The binder covers a largely nonpolar surface of a universal stress protein, the UspA-like protein, made up of a strand with accessible backbone groups, a neighbouring helix and several loops. Charged side chains line its margins.

Target sequence: MPTVLLAIDDDESHVERQIETIAGLPFSGEALTVTILHVFSENPSGASVNQLKTARLARDRLEEAGLETTFAERSGDPAAEVLEHAKDEAVELICVAGRKRSPTGKALFGSVTQDVILNAECPVLVAGDLETEFET

Starting minibinder, 75 residues: MKLTTEEAEEALAEILEEAVEELREGGGFEKIVYKLFKREREIVRRIEDEEDREEIMIEFHIEAWKAILEVLAER

In silico complex, binder last:
């Protein structure tokens, strides 16, 4: 059963782009399972991913699109924990947040996204708008 | 066997063009994407200049997913 690891943060706009991209992918065959993962950089008192609004949004939207979901949380360095989880579960695709605009208007990946791309052993999908726009 | 940065960029462009064409012809998404990024890893680990390797991997992900998503939208 193909498994996609959806690594989310608490920014709704990032998660909305990730949802749109995953829901539109033409996976064939068996039912796709999406693991919705959040990595808590500092985990005060065992915070749970289901307490994140973005996690619940992703679950609800992906299940409306017909995909099965599950939650996962880890604590530590975000890139390292995403990579470890993907390895532990033999994930077939990692989806990370897309770009955000830099102060100079150039779209850049965040350091977590770059570290995941450089070190993953499976394909890494960078969701969302990959065009660079700078309106001045 | 090692590759120069220019040789690697040319090889990466070629495999991306092949993947996009297979997708355009209606090929299976998972199979094509897995093959593409497996081939990308085989190419990039042969790049002599390690700093260039990281830059190329990042740039390739930008260009590859842009091309993949565009062709999927056309299907």

Binder helix 2 runs from the target loop at Leu25 to Ser28 past Pro123, while helix 3 lies over target Phe109, Ile117, Leu118 and the strand at Val124. All structures and outcomes here come from computational prediction, and none from an assay. Each mutant is built on the best design so far, called the template, and compared with it. Mutated residues always belong to the binder, and their contact partners to the target.

The first mutant, p.Ile62Gln, replaces a helix 3 side chain that rests on target Phe109. If this mutation were made, binding would be expected to stay about the same. Gln62 meets Ala107 instead, which suggests that the position does not require a branched hydrophobic residue. The starting design remains the template.

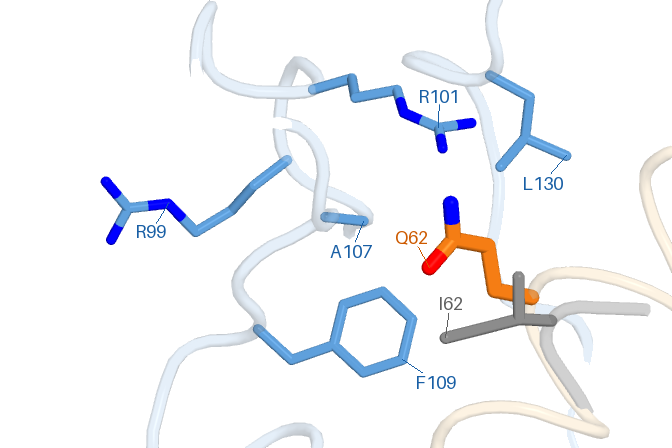
Close-up of p.Ile62Gln, with the old side chain in gray, the new one in orange and target residues, including Ala107 and Phe109, in blue. These views use one predicted model apiece and draw its polar contacts as dashes; a bond that most other predictions lack is treated as absent in the text.

In p.Phe29Leu + p.His61Glu + p.Leu69Glu + p.Leu72Glu, the original Phe29 covers target Leu25, Pro26 and Phe27, His61 touches Ile117 and Val124, Leu69 meets Thr21, and Leu72 meets Pro26. This mutant is predicted to bind far less tightly than the template. No reliable placement of the binder emerges, so its contacts are unknown. Carboxylates facing mostly nonpolar surface are a plausible cause, although no single mutation can be blamed.

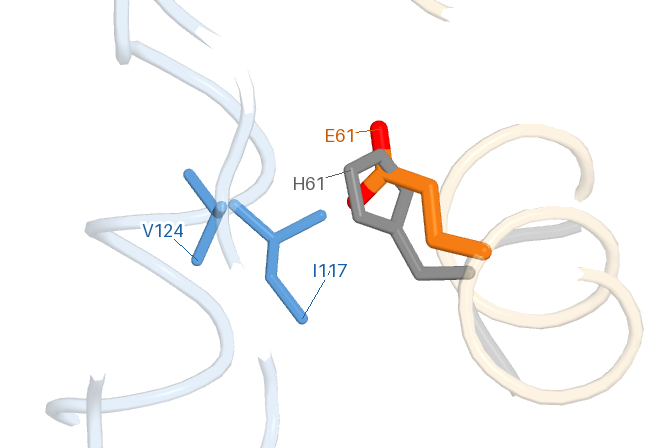
The p.His61Glu mutation beside target Ile117 and Val124, with the mutant laid onto the earlier design's pose.

The mutant p.Gly28Asp + p.Phe37His + p.Glu54Gln + p.Lys66Asp alters a loop glycine without a stable partner and residues touching target Pro123, Leu118 and Leu130, respectively. It is predicted to bind more avidly, and becomes the template. His37 lies along Glu121, Cys122 and Pro123 and hydrogen-bonds to the Glu121 backbone. Gln54 stays on Leu118, and neither aspartate makes a lasting contact. Histidine may help by combining a flat ring with polar nitrogens, but its effect is not isolated.

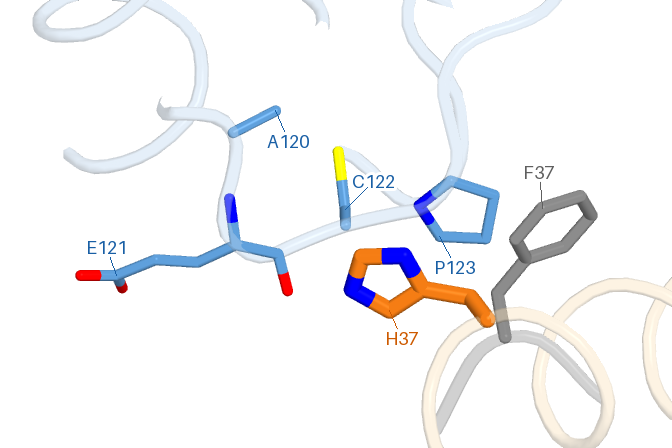
The p.Phe37His mutation with target Ala120, Glu121, Cys122 and Pro123.

In p.Phe29Met + p.Met57Trp + p.Trp65Gln, Phe29 starts on the target's Pro26 loop and Met57 on Leu118, while Trp65 contacts Leu93, Val124 and Leu125 and bonds to the Val124 backbone. The combination is expected to weaken the complex. Met29 loses Leu25, Trp57 keeps Leu118, and Gln65 lies on Leu125 and Val126, bonding to the latter's backbone. Lost nonpolar contact may outweigh the polar gains, which include a bond from binder His61 to the Val124 backbone.

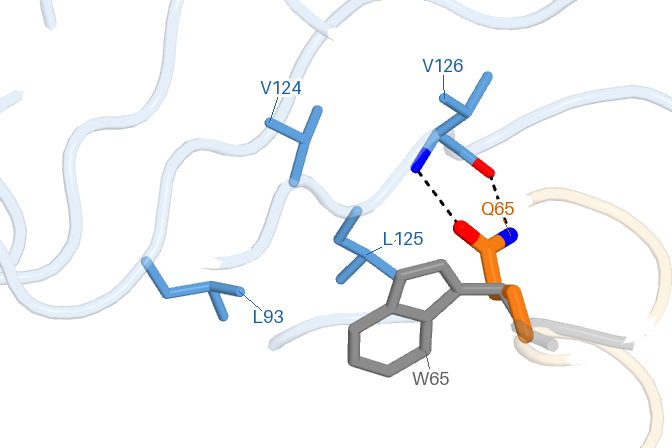
The p.Trp65Gln mutation with target Leu93, Val124, Leu125 and Val126.

The residues replaced in p.Glu30Asp + p.Gln54Met + p.Ile62Leu + p.Leu72Phe touch, in order, target Phe27, Leu118, Ala107 with Phe109, and Pro26. The change is predicted to reduce affinity. Met54 and Phe72 keep the same partners, and Leu62 moves to Val126. Asp30 hydrogen-bonds to Ser28 but sits near Glu92, so repulsion between carboxylates may contribute.

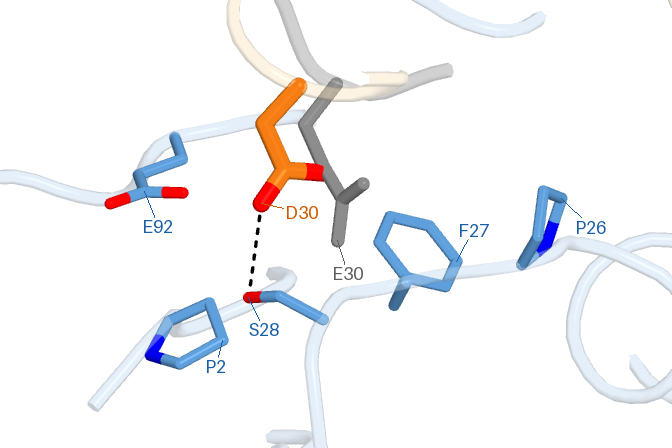
The p.Glu30Asp mutation with target Phe27, Ser28 and Glu92.

The mutant p.Glu30Asp + p.Arg41Lys + p.Ile62Glu + p.Leu72Arg revisits the contacts with target Phe27, Ala107, Phe109 and Pro26, and replaces an arginine bonded to the Ile117 backbone. The computed result is a setback. Glu62 forms a salt bridge with Arg101 and Arg72 meets Gly24, but the shorter Lys41 only grazes the target. Asp30 again lies near Glu92, consistent with repulsion without proving it.

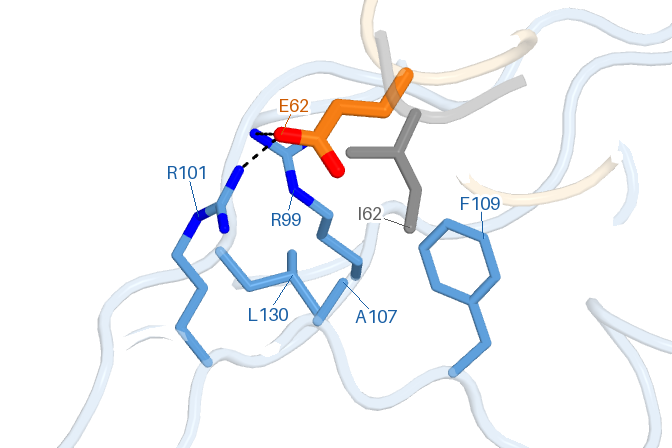
The p.Ile62Glu mutation with target Arg99, Arg101, Ala107 and Phe109.

The mutation p.Glu70Pro affects a helix 3 residue with no stable target contact. Were it made, predicted binding would be little affected. Pro70 also stays out of the interface. Proline usually disturbs helices, but a distortion this near the chain's end may matter little.

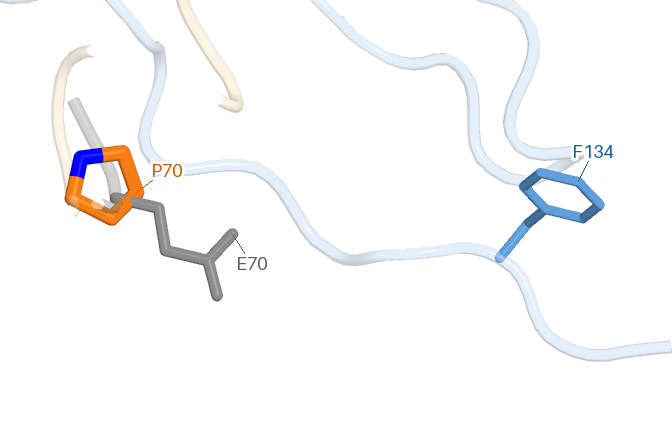
The p.Glu70Pro mutation with target Phe134.

In p.Phe29Leu + p.Arg41Met + p.Glu70Pro, the same proline accompanies changes to the ring on the target's Pro26 loop and the arginine bonded to Ile117. This mutant is expected to bind less tightly than the template. Leu29 loses Phe27, Met41 finds no lasting partner, and binder Trp65 no longer rests against Val124. Since the proline is neutral alone, the cost probably involves the other mutations or their combination with it.

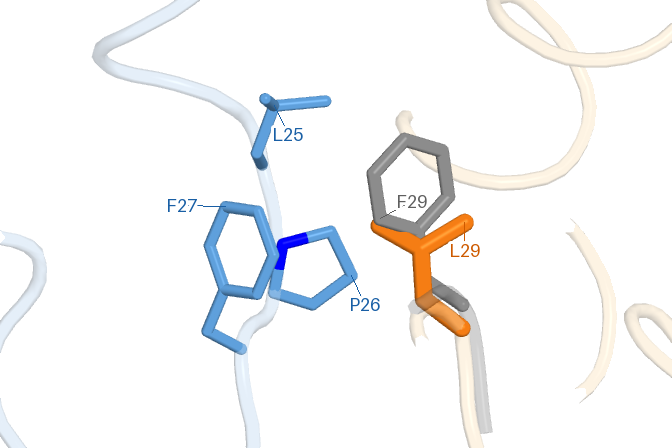
The p.Phe29Leu mutation with target Leu25, Pro26 and Phe27.

The mutation p.Tyr34Arg replaces a helix 2 ring lying against target Pro123. The mutant is predicted to bind about as well as the template. Arg34 forms a salt bridge with Glu92, apparently an even trade of nonpolar contact for charge pairing, and is not carried forward.

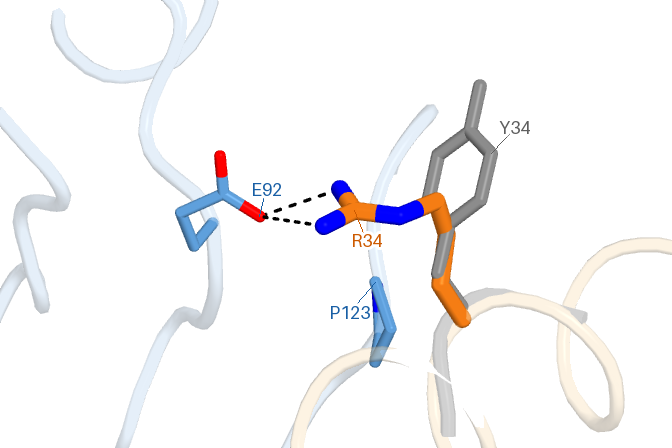
The p.Tyr34Arg mutation with target Glu92 and Pro123.

The mutant p.Phe29Tyr + p.Val33Met + p.His61Phe enlarges residues that touch the target's Pro26 loop, Pro123 and Ile117, respectively. It is expected to weaken the complex. Tyr29 keeps the loop contacts, and Phe61 spreads over Phe109, Ile117 and Val124 to Val126. However, Met33 only brushes Pro123, and binder Leu69 leaves Thr21. The added bulk may disturb the seating of the helices despite the broader contact at position 61.

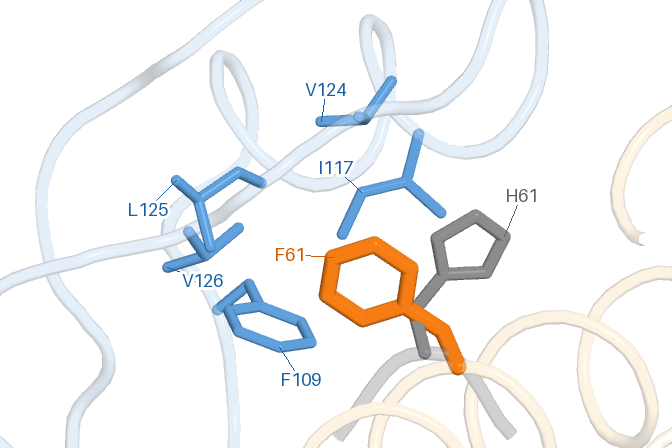
The p.His61Phe mutation with target Phe109, Ile117 and Val124 to Val126.

In p.Phe29Leu + p.Glu30Leu + p.Arg41Met + p.Gln54Asp, the original residues engage the target's Pro26 loop, Phe27, the Ile117 backbone and Leu118, respectively. The change is modelled as neutral for affinity. Leu29 retains only Leu25 and Met41 disengages, while Asp54 stays on Leu118 and Leu30 reaches both Phe27 and Leu93. That new nonpolar contact may offset the losses. The template is unchanged.

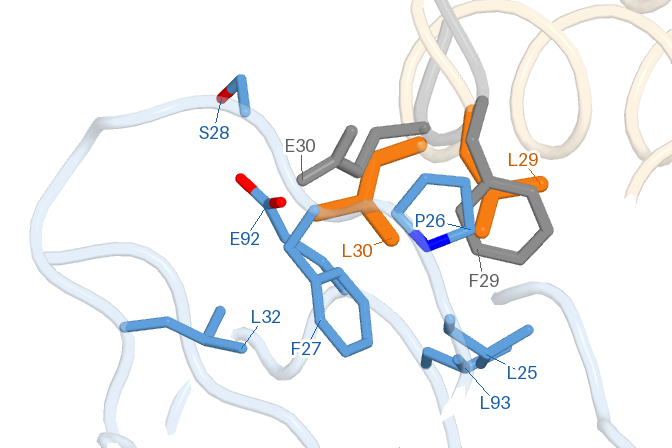
The p.Glu30Leu and p.Phe29Leu mutations with target Leu25, Pro26, Phe27 and Leu93.

The mutation p.Trp65Leu removes the indole that lies against target Leu93, Val124 and Leu125 and bonds to the Val124 backbone. The prediction amounts to a setback. Leu65 touches only Val126, and binder Leu69 loses Thr21. This isolated change suggests that hydrophobicity alone is insufficient here, since leucine has neither the breadth of tryptophan nor its side-chain hydrogen-bond donor.

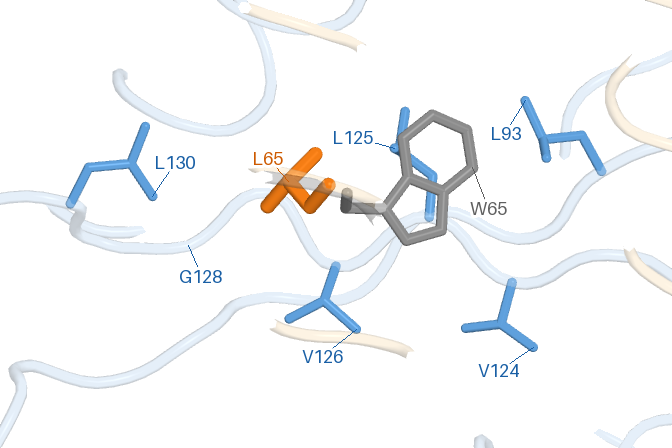
The p.Trp65Leu mutation with target Leu93, Val124, Leu125 and Val126.

The mutant p.Phe29Ala + p.Arg41Tyr + p.Met57Gly + p.Glu59Asp changes residues on the target's Pro26 loop, Ile117 and Leu118, along with the unengaged Glu59. If these mutations were made, predicted binding would be severely compromised. The binder shifts, Ala29 scarcely reaches Pro26, and neither Gly57 nor Asp59 holds a partner. Tyr41 lies along Ala120 to Cys122 and bonds to the Glu121 backbone, which binder His37 releases. Lost nonpolar bulk and a helix-loosening glycine are plausible causes.

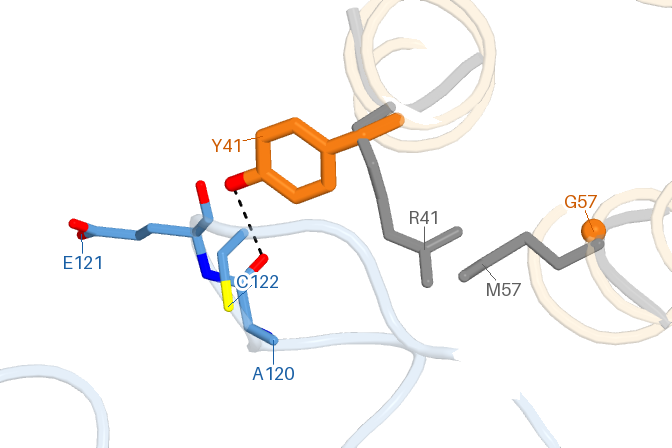
The p.Arg41Tyr and p.Met57Gly mutations with target Ala120 to Cys122, the old binder laid onto the new pose.

The mutation p.His61Asn replaces a helix 3 imidazole resting on target Ile117. The mutant is predicted to bind more tightly, and becomes the template. Asn61 keeps Ile117 and hydrogen-bonds to the Val124 backbone, while binder His37 gains a bond to the Cys122 backbone. The gain belongs to this mutation alone, probably because a compact amide can satisfy the strand's backbone without crowding it.

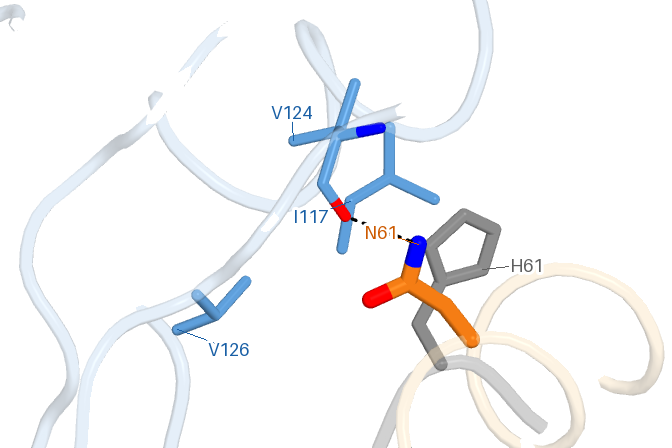
The p.His61Asn mutation with target Ile117, Val124 and Val126.

On this template, p.Trp65Leu again replaces the indole that contacts target Leu93, Val124 and Leu125. The mutant is expected to bind far less avidly. Leu65 retains only Leu125 and makes no bond to Val124, while binder His37 loses its bond to Glu121 and binder Leu69 leaves Thr21. Asn61 apparently cannot substitute for tryptophan's hold on the strand.

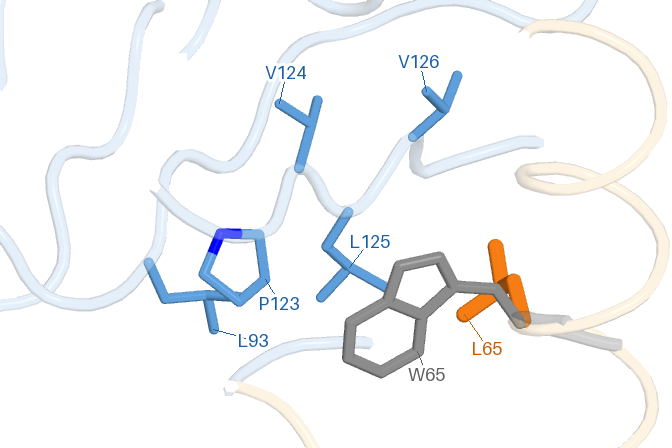
The p.Trp65Leu mutation with target Leu93 and Pro123 to Val126.

In p.Phe29Leu + p.Glu30Gly + p.Tyr34Ile, the template's Phe29 covers the target's Pro26 loop, Glu30 touches Phe27 and bonds to Ser28, and Tyr34 skims Glu121 and Pro123. The combination is expected to leave the complex about as stable, and is not retained. Leu29 preserves the loop contacts, Gly30 hardly reaches Phe27, and Ile34 meets Glu92 and Pro123. The Ser28 bonds therefore seem dispensable, or at least replaceable.

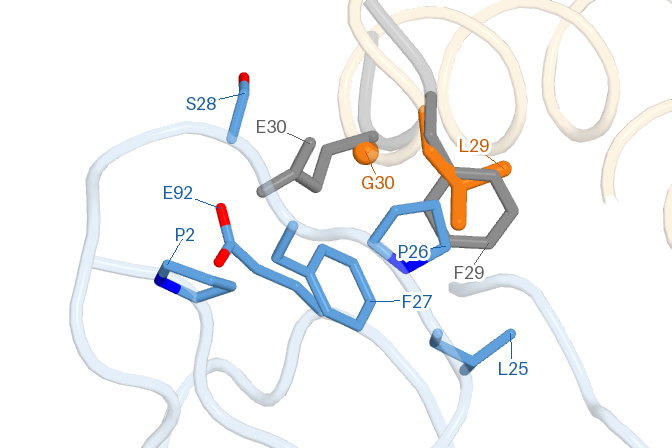
The p.Phe29Leu and p.Glu30Gly mutations with target Leu25 to Ser28.

The mutant p.Glu30Leu + p.Ile58Leu + p.Ile62Ala replaces the glutamate on target Phe27 and Ser28 and the isoleucines on Phe109, of which Ile58 also meets Gln114, Ile117 and Leu118. The change is predicted to enhance affinity, and is carried forward. Leu30 spans Phe27 and Leu93, Leu58 keeps the same partners, and the Ala62 backbone hydrogen-bonds to Arg99. Exchanging an acid near Glu92 for nonpolar contact may help, as may making room for Arg99, but these contributions cannot be separated.

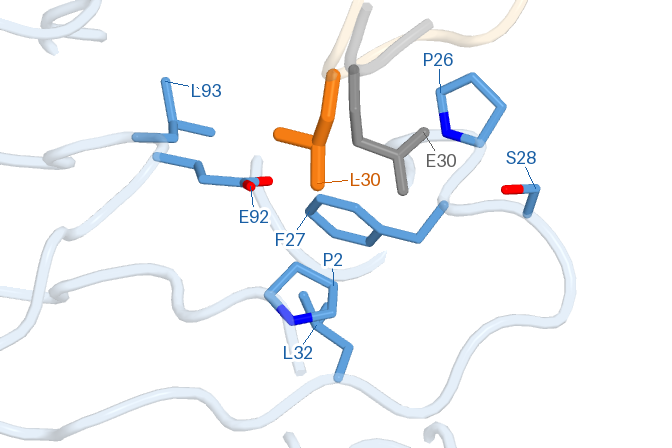
The p.Glu30Leu mutation with target Phe27, Ser28, Glu92 and Leu93.

In p.Lys38Val + p.Met57Val + p.Asn61Arg, the original Lys38 bonds to the target's Glu121 backbone, Met57 touches Leu118, and Asn61 touches Ile117 and bonds to Val124. The computed result is a large setback. Val57 and Arg61 keep Leu118 and Ile117, but the bonds from positions 38 and 61 disappear, as do those from binder His37 to Ala120 and Cys122. Although His37 regains Glu121, disruption of this backbone network probably contributes to the loss.

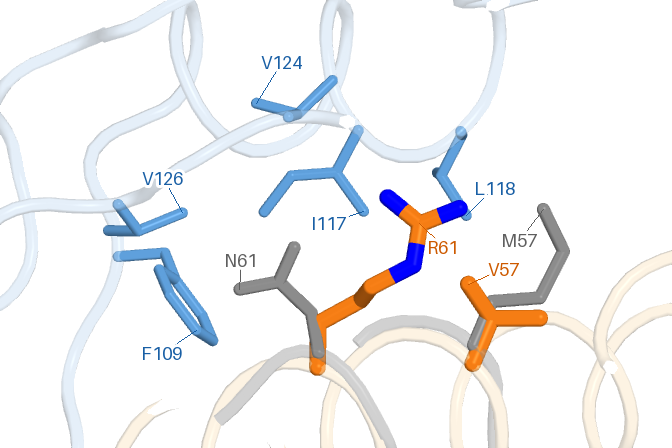
The p.Asn61Arg and p.Met57Val mutations with target Phe109, Ile117, Leu118 and Val124.

The best design overall carries p.Gly28Asp + p.Glu30Leu + p.Phe37His + p.Glu54Gln + p.Ile58Leu + p.His61Asn + p.Ile62Ala + p.Lys66Asp. It is predicted to bind far better than the starting design, with a confidently modelled interface.

Final sequence: MKLTTEEAEEALAEILEEAVEELREGGDFLKIVYKLHKREREIVRRIEDEEDRQEIMLEFNAEAWDAILEVLAER

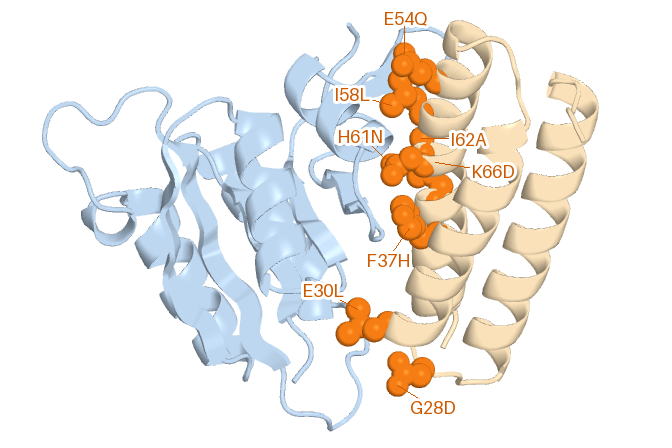
The whole final complex, with the target in pale blue, the binder in pale orange and side chains that differ from the start as orange spheres.

The predictions favor a binder that covers this target's nonpolar surface while hydrogen-bonding to its backbone. The firmest evidence concerns binder positions 65 and 61, where a broad indole and a small amide both engage target Val124. Evidence from combined mutations supports histidine at 37 along target Ala120 to Pro123, leucine at 30 against Phe27 and Leu93, and alanine at 62 beside Arg99. Nonpolar side chains complete the surface, with Phe29 on the Pro26 loop, Val33 on Pro123, and Met57 and Leu58 around Leu118. In the final model, binder Glu55 pairs with Lys106 and Asp66 with Arg99 and Arg101, though neither pairing is tested alone.

The predictions disfavor replacing Trp65 and, less certainly, placing bulky or charged residues at 61, aspartate at 30 near target Glu92, acids at 69 and 72, or very small residues at 29 and 57. Positions 34, 62 and 70 tolerate the single substitutions examined. A new salt bridge or a larger side chain does not by itself ensure better predicted binding, and the favored designs keep their nonpolar contacts and backbone hydrogen bonds together.